# Minibinder variants against a Chromatiaceae HEPN domain-containing protein

Target sequence: MGEDERLIAVTDELGLLLDELRSFRANRQVGVHRKCISNLYYAAFHSVRALLFSHGLETKTHEGTQRLFAAHFVRSGAFDRQHLKTLGQLEADRLRADYQGFHQFDAEDVALAYTPVIALVAAAMDDLDVRVPASIESIAPLIRAEIAGDG

Starting binder: STDAEIIQAINRLFFEVMDRTMDVYFPPDPEARDLSPEQAAQRDRDFLAEVDRRFGEAFAALEADPAAGERHRRMLQSFYNAMLVYAKAMSQ

Modelled complex:
């Protein structure tokens, strides 16, 4: 993947991240907690994919995303181990949300998942601001506004 | 044990197993990562057995602790589920 293609991939992932954060806010307002969990997982997922692409790392799968994040960001100490836990917990919960039934999640589950997800999103945006500031300057304020507490 | 001590023990278990996963799948010696498909499958089976043992012992410890309640068991179950997702990802 060439440099221009990587930067486009980063901005595309951040667009998907913003969509998920906006969808999360709407779903929480109407109390659709199962969708809130899905939104939170994909917010974390797209944040991590943006990080991977910004470092020239490519992945097509959820498993590849976790493996590369662990190997290149968590093992190095660049990201706290808590963020890998967050990603894994949300993936497990998303699988339950998508396949297991409509009564699995309540507002407390959403609230507990929200805090660690916005911490991961914020950490990812901080790293991207250092690494690719010009590429994210238009979208980063929108993402930061969504996680800053209108949630 | 107190509520805080139980929560701390569950968190400690998760991060110990996560650190163990990193040692198993990202060993310091690059040549230790060059496994045949059969060796990799055996590594995966051995590690999943270790995860099941560690979390099984923790579930048993919660049952034996009169201070442990449903909240602690749900937390441990959630961490176990996350570890299974994590172990699967590392095995790819």
């Amino acid at each position: 993947m060439g440099e221009d293609e990587r930067l486009i991939a980063v901005t595309d992932e951040l667009g998907l991240l913003l969509d998920e954060l906006r969808s999360f806010r709407a779903n929480r307002q109407v109390g659709v907690h199962r969708k809130c969990i899905s939104n939170l997982y994909y917010a974390a997922f797209h944040s991590v994919r943006a990080l991977l692409f910004s470092h020239g790392l490519e992945t097509k799968t959820h498993e590849g995303t976790q493996r590369l994040f662990a190997a290149h960001f968590v093992r190095s100490g660049a990201f706290d181990r808590q963020h890998l836990k967050t990603l894994g917990q949300l993936e497990a919960d998303r699988l339950r949300a998508d396949y297991q039934g409509f009564h699995q999640f309540d507002a407390e589950d959403v609230a507990l998942a929200y805090t660690p997800v916005i911490a991961l999103v914020a950490a990812a945006m901080d790293d991207l601001d250092v690494r690719v500031p010009a590429s994210i300057e238009s979208i980063a304020p929108l993402i930061r506004a969504e996680i800053a507490g209108d949630g | 044990s107190t509520d805080a001590e139980i929560i701390q023990a569950i968190n400690r278990l998760f991060f110990e197993v996560m650190d163990r996963t990193m040692d198993v799948y990202f060993p310091p010696d690059p040549e230790a990562r060059d496994l045949s498909p059969e060796q990799a499958a055996q590594r995966d089976r051995d590690f999943l057995a270790e995860v099941d043992r560690r979390f099984g012992e923790a579930f048993a410890a919660l049952e034996a602790d009169p201070a442990a309640g449903e909240r602690h068991r749900r937390m441990l179950q959630s961490f176990y589920n996350a570890m299974l997702v994590y172990a699967k990802a590392m095995s790819q």

All structures and effects on binding described here are computed, not measured.

## Aromatic contacts and a salt bridge

What happens when the binder's first helix takes two edits, Phe15 to Trp and Met18 to Trp?

Result: The modelled interaction gets much weaker than in the reference, the best design so far (here, the starting binder). Position 15 trades target Arg81, Gln82 and Lys85 for Gln89 and Ala92. Position 18 keeps target Leu84 but trades Arg81 and Lys85 for Gly88. The bulky rings may not fit the original sites.

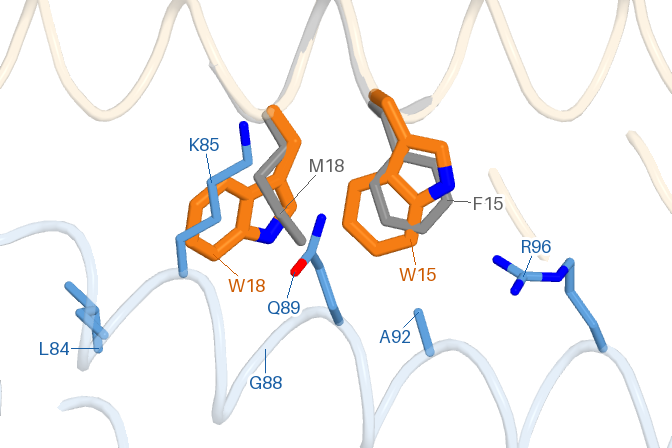
Phe15 to Trp and Met18 to Trp in the new pose, with old side chains gray, new ones orange, and target residues, including Leu84, Gly88, Gln89 and Ala92, blue. In every panel, a dashed line is a polar contact in that particular model; the discussion ignores those that don't recur across predictions.

How does Phe14 to Ile, in the same binder helix, fare?

Result: It is expected to hurt greatly. Phe14 rests against target Lys85, perhaps covering its hydrocarbon stem better than a branched side chain could. The mutant cannot be placed reliably, so its contacts are unknown.

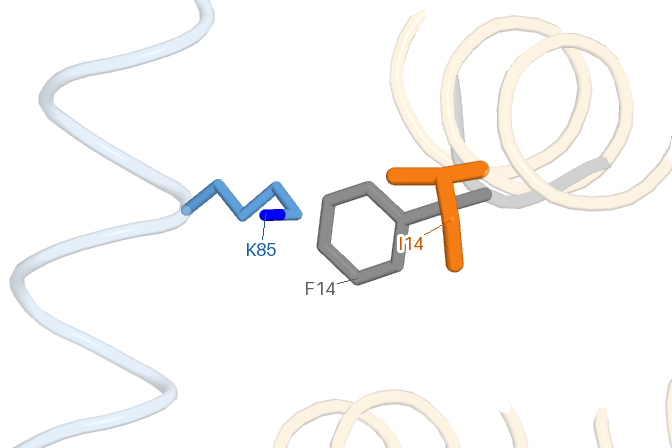
Phe14 to Ile, overlaid on the reference pose beside target Lys85.

What if the binder gains two hydroxyls, through Phe26 to Tyr in a loop and Phe79 to Tyr in helix 3?

Result: The modelled interface deteriorates sharply. In the reference, Phe26 lies against target Arg67, Ala71 and Arg75, and Phe79 against target Lys85 and Gln89. Burying a hydroxyl could be costly at either site, but no dependable pose emerges to show this.

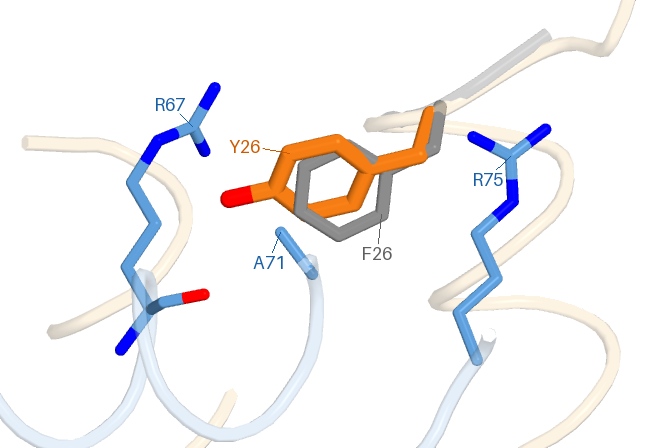
Phe26 to Tyr, overlaid on the reference pose near target Arg67, Ala71 and Arg75.

What follows from Asn81 to Asp with Lys88 to Ile, both in binder helix 3?

Result: The pair is expected to hurt badly. Binder Asn81 only grazes target Ala92, whereas Lys88 forms a salt bridge with target Glu63. Neither replacement keeps a steady contact, and the binder sits differently. Losing the charge pair is a plausible cause, though it is not tested alone.

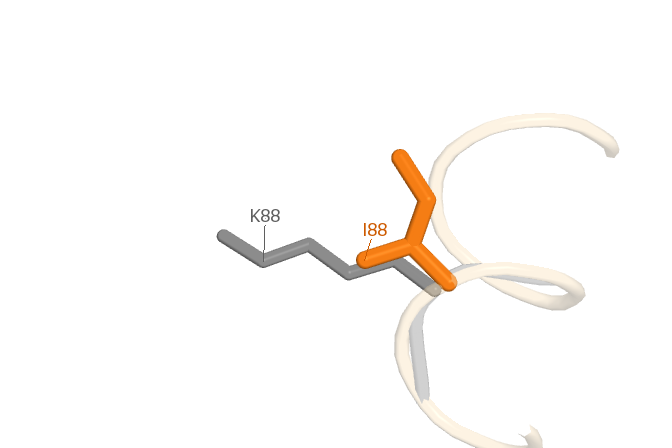
Lys88 to Ile, with the old binder overlaid on the new pose.

## Around target Leu84 and Gln89

Does Thr21 to Met, in binder helix 1, make a difference?

Result: The modelled interface improves, and this mutant becomes the reference. Thr21 has no stable target contact, while the longer, nonpolar methionine just reaches target Leu84. The benefit may be indirect: binder Phe26 takes up contact with target Ala70 as binder Met90 loses it, and binder Tyr86 gains a hydrogen bond to the backbone of target Gly88.

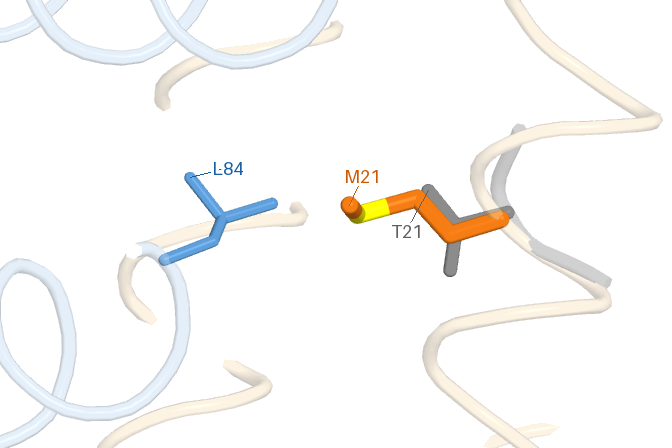
Thr21 to Met beside target Leu84.

How does the binder respond to Met21 to Tyr together with Ser78 to Tyr in helix 3?

Result: The modelled interaction becomes far weaker. In the reference, Met21 brushes target Leu84 and Ser78 hydrogen-bonds to target Gln89. Large rings might crowd either site, but the mutant's placement is too uncertain to tell.

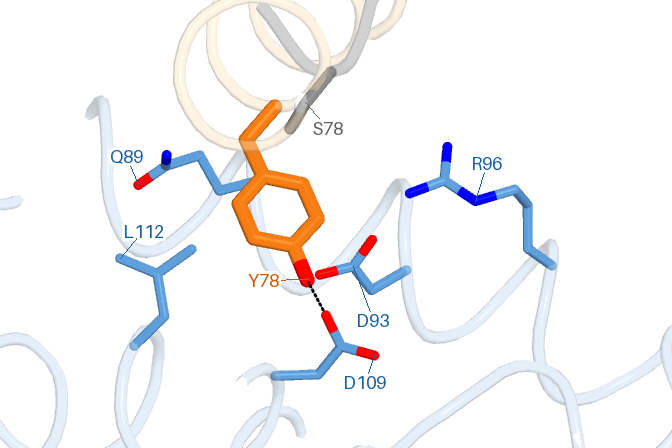
Ser78 to Tyr near target Gln89, Asp93 and Arg96.

What does Ala82 to Gly do in binder helix 3?

Result: The modelled interface holds about level, and the edit is not kept. Alanine presses on target Gln89, whereas glycine only skims Gly88, Gln89 and Ala92. A new backbone hydrogen bond between binder Ser78 and target Gln89 may offset the missing methyl group.

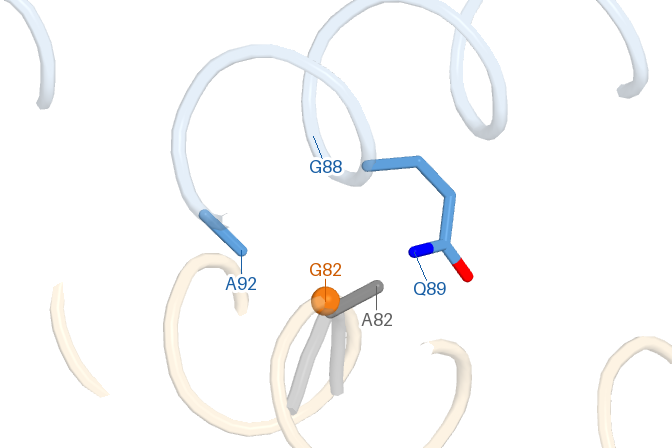
Ala82 to Gly opposite target Gly88, Gln89 and Ala92.

And Gln77 to Glu, which adds a negative charge to the same helix?

Result: It is expected neither to help nor to hurt, so the reference stands. Neither side chain engages the target steadily, which probably explains the tolerance. A salt bridge appears between binder Arg71 and target Glu108 without evident benefit.

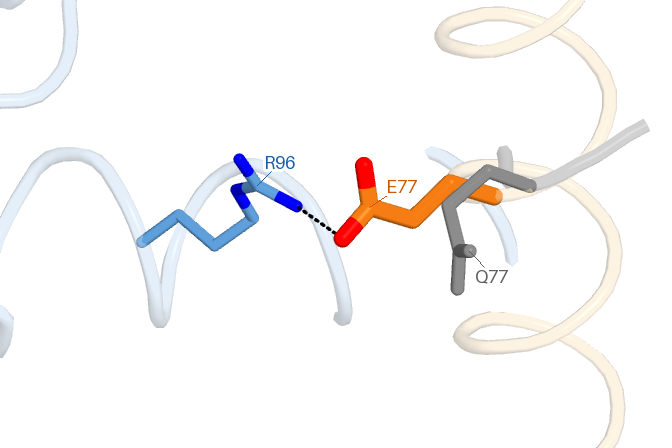
Gln77 to Glu, shown with target Arg96.

What comes of pairing Phe14 to Tyr in binder helix 1 with Tyr86 to Phe in helix 3?

Result: The modelled interaction stays about as strong, and neither edit is carried forward. Tyr14 still covers target Lys85. Phe86 still lies against target Gln66, Leu84 and Gly88, though tyrosine's hydrogen bonds to them are gone, and binder Phe79 leaves target Gln89. The rings seem to matter more than the hydroxyls, unless the two edits offset each other.

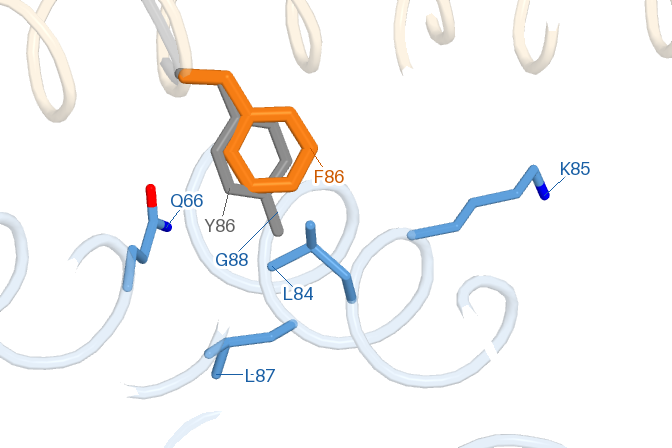
Tyr86 to Phe among target Gln66, Leu84 and Gly88.

## The binder's loop and the two contact helices

Back in the binder's loop, what is the effect of Phe26 to Ile?

Result: The modelled interaction gets weaker. Phe26 spans target Ala70, Ala71 and Arg75, with a backbone hydrogen bond to Arg75. Isoleucine exchanges Ala71 for target Leu84, and the hydrogen bond moves to target Arg81. The pose shifts and binder Met22 and Gln92 lose contacts, suggesting that phenylalanine helps seat the binder.

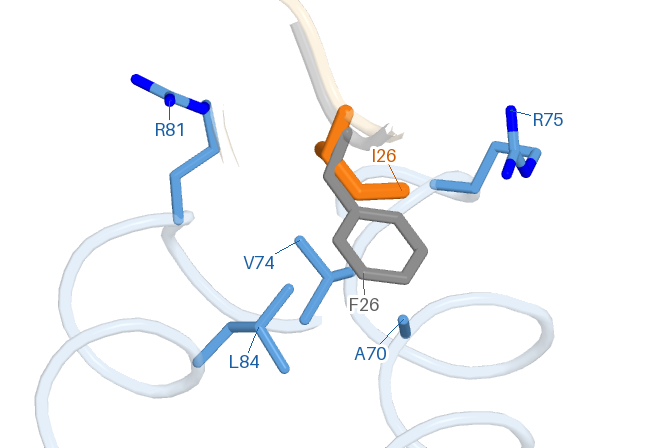
Phe26 to Ile in the new pose, with target Ala70, Arg75, Arg81 and Leu84.

How does Val85 to Tyr, in binder helix 3, turn out?

Result: The modelled interface deteriorates severely. Valine nestles against target Glu91 and Ala92, while tyrosine meets target Glu63 instead, in a shifted pose. The original site probably lacks room for a ring.

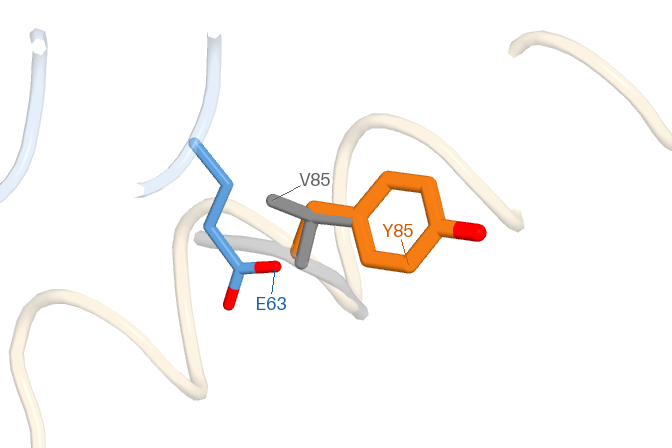
Val85 to Tyr in the new pose, beside target Glu63.

Suppose binder helix 1 takes Phe15 to Leu and Asp19 to Glu: what then?

Result: Together they are expected to hurt a great deal. Leucine loses phenylalanine's hold on target Arg81, Gln82 and Lys85, whereas Glu19 preserves the salt bridge to Arg81. Binder Phe26 also loses its backbone hydrogen bond to target Arg75. The missing ring is a plausible cause, but the edits are not separated.

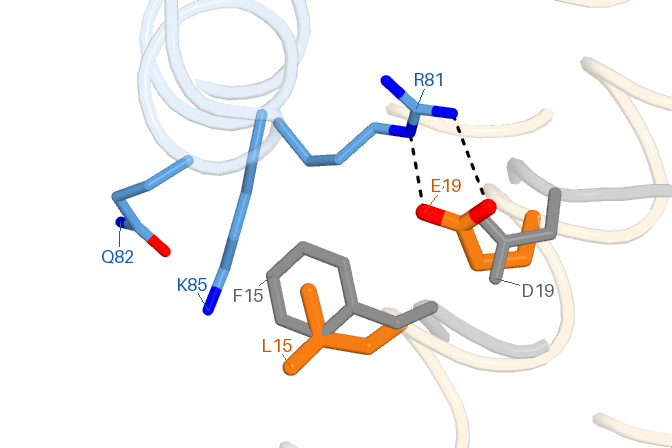
Phe15 to Leu and Asp19 to Glu facing target Arg81, Gln82 and Lys85.

What about Phe26 to Leu in the binder's loop, with Ala89 to Lys in helix 3?

Result: The modelled interaction is much weaker. Leucine keeps target Ala70 and Ala71 but lets go of Arg75. Where Ala89 simply touches target Glu63, Lys89 forms salt bridges with Glu63 and Glu91, while binder Lys88 loses its own bridge to Glu63. The new charge pairs apparently cannot make up for the losses.

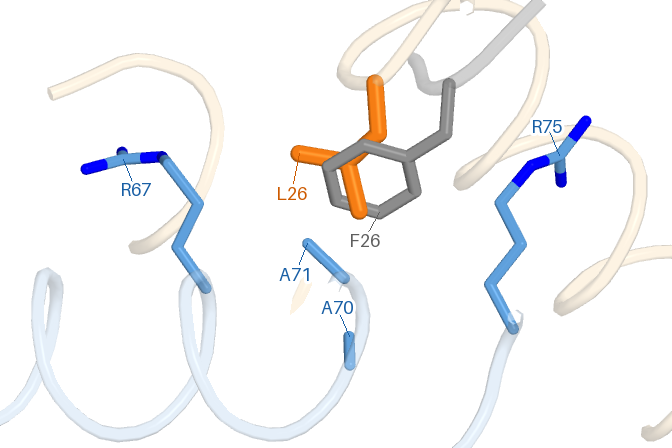
Phe26 to Leu near target Arg67, Ala70, Ala71 and Arg75.

What does Phe79 to Arg bring to binder helix 3?

Result: This edit is expected to hurt. Phenylalanine contacts target Lys85 and Gln89. Arginine retains only Lys85 and sets a positive charge beside it, so repulsion and reduced packing probably both contribute.

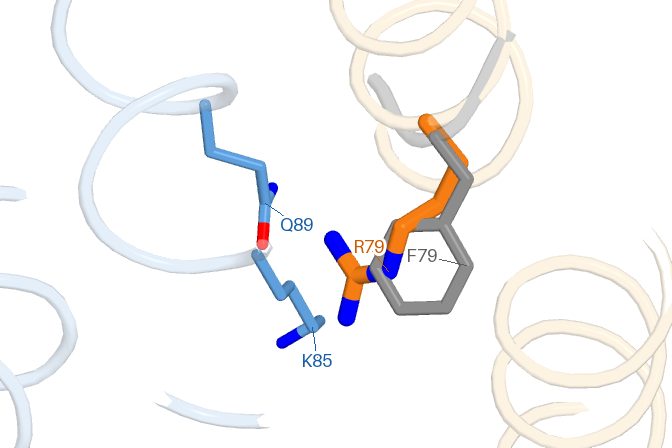
Phe79 to Arg beside target Lys85 and Gln89.

How does a mutant with Phe15 to Tyr in helix 1 and Phe26 to Gln in the loop compare?

Result: Its modelled interface deteriorates greatly. In the reference, Phe15 covers target Arg81, Gln82 and Lys85, and Phe26 covers target Ala70, Ala71 and Arg75. More polar side chains may suit these surfaces poorly, though there is no trustworthy pose to check.

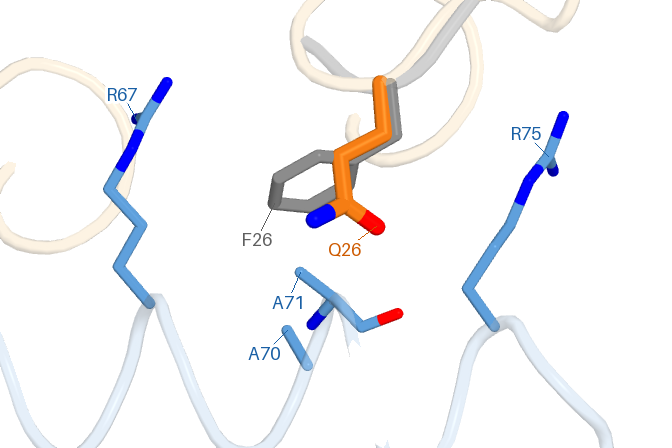
Phe26 to Gln, overlaid on the reference pose near target Ala70, Ala71 and Arg75.

Where do Phe14 to Arg in helix 1 and Val85 to Ser in helix 3 leave the binder?

Result: The modelled interaction gets far weaker. The binder adopts another pose, in which position 14 leaves target Lys85 for a salt bridge with Asp93. Position 85 leaves target Glu91 and Ala92 and scarcely reaches Glu63. Lost nonpolar packing at either site could be responsible.

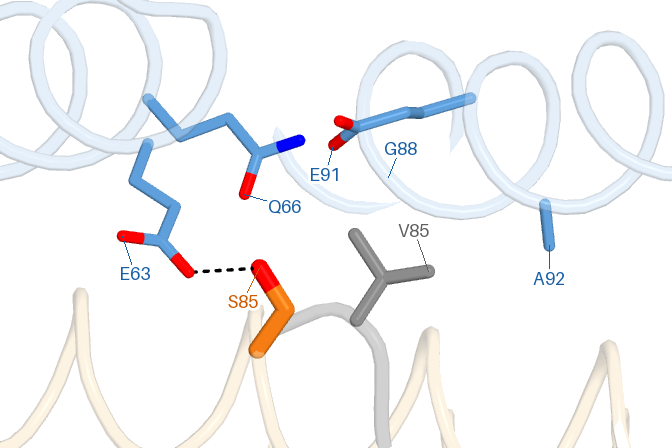
Val85 to Ser, shown with target Glu63, Glu91 and Ala92.

What happens with Met18 to Val and Met22 to Leu, both in binder helix 1?

Result: The modelled interaction gets stronger, and both edits join the reference. Met18 lies against target Arg81, Leu84 and Lys85, whereas valine only brushes the first two. Met22 contacts target Ala70, Val74 and Arg75, and leucine keeps just Arg75. Elsewhere, binder Asp19 gains packing against target Arg81, as does binder Ala82 against target Gly88. Shorter side chains may let the helices settle, but the contacts do not clearly explain the gain.

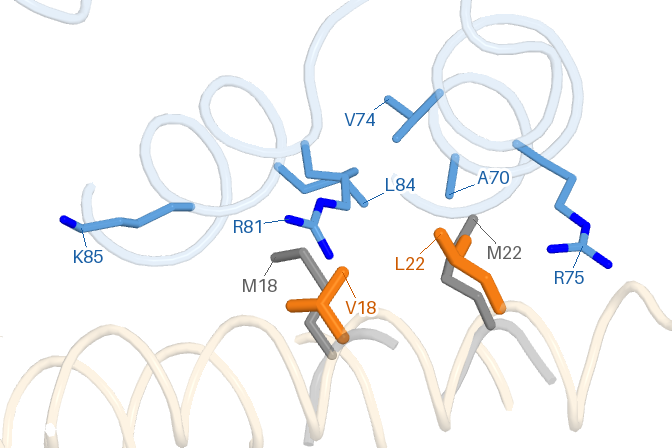
Met18 to Val and Met22 to Leu, with target residues including Arg75, Arg81 and Leu84.

## The whole interface

The best design overall carries Met18 to Val, Thr21 to Met and Met22 to Leu. Its interface is confidently predicted, and its modelled interaction is far stronger than the starting binder's.

Final binder: STDAEIIQAINRLFFEVVDRMLDVYFPPDPEARDLSPEQAAQRDRDFLAEVDRRFGEAFAALEADPAAGERHRRMLQSFYNAMLVYAKAMSQ

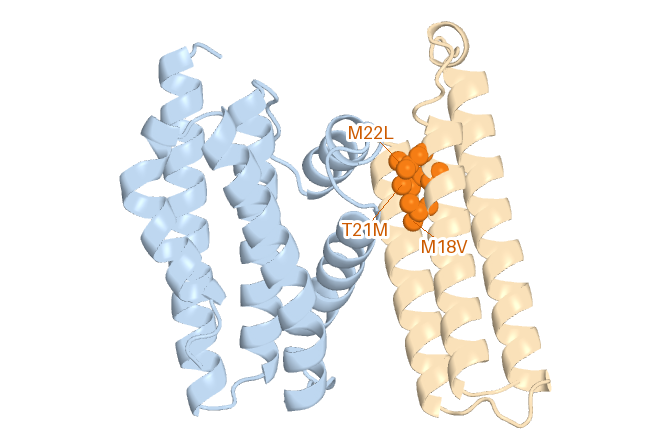
The final complex, with the target pale blue, the binder pale orange and side chains that differ from the start as orange spheres.

The predictions favor aromatic rings against the target's long, basic side chains: binder Phe14 and Phe79 on Lys85, Phe15 on Arg81 and Lys85, and Phe26 on Arg75 and the nearby alanines. Tyrosine at binder position 14 and phenylalanine at 86 are tolerated together.

They also favor a compact, nonpolar binder Val85 against target Glu91 and Ala92, and Met21 with the Val18 and Leu22 pair in helix 1. The best model keeps salt bridges from binder Asp19 to target Arg81 and from binder Lys88 to target Glu63, though neither is tested alone.

The predictions argue against isoleucine at binder position 14 or 26, arginine at 79 and tyrosine at 85. Paired edits also suggest caution about replacing Phe15 or putting large rings at binder positions 18, 21 and 78.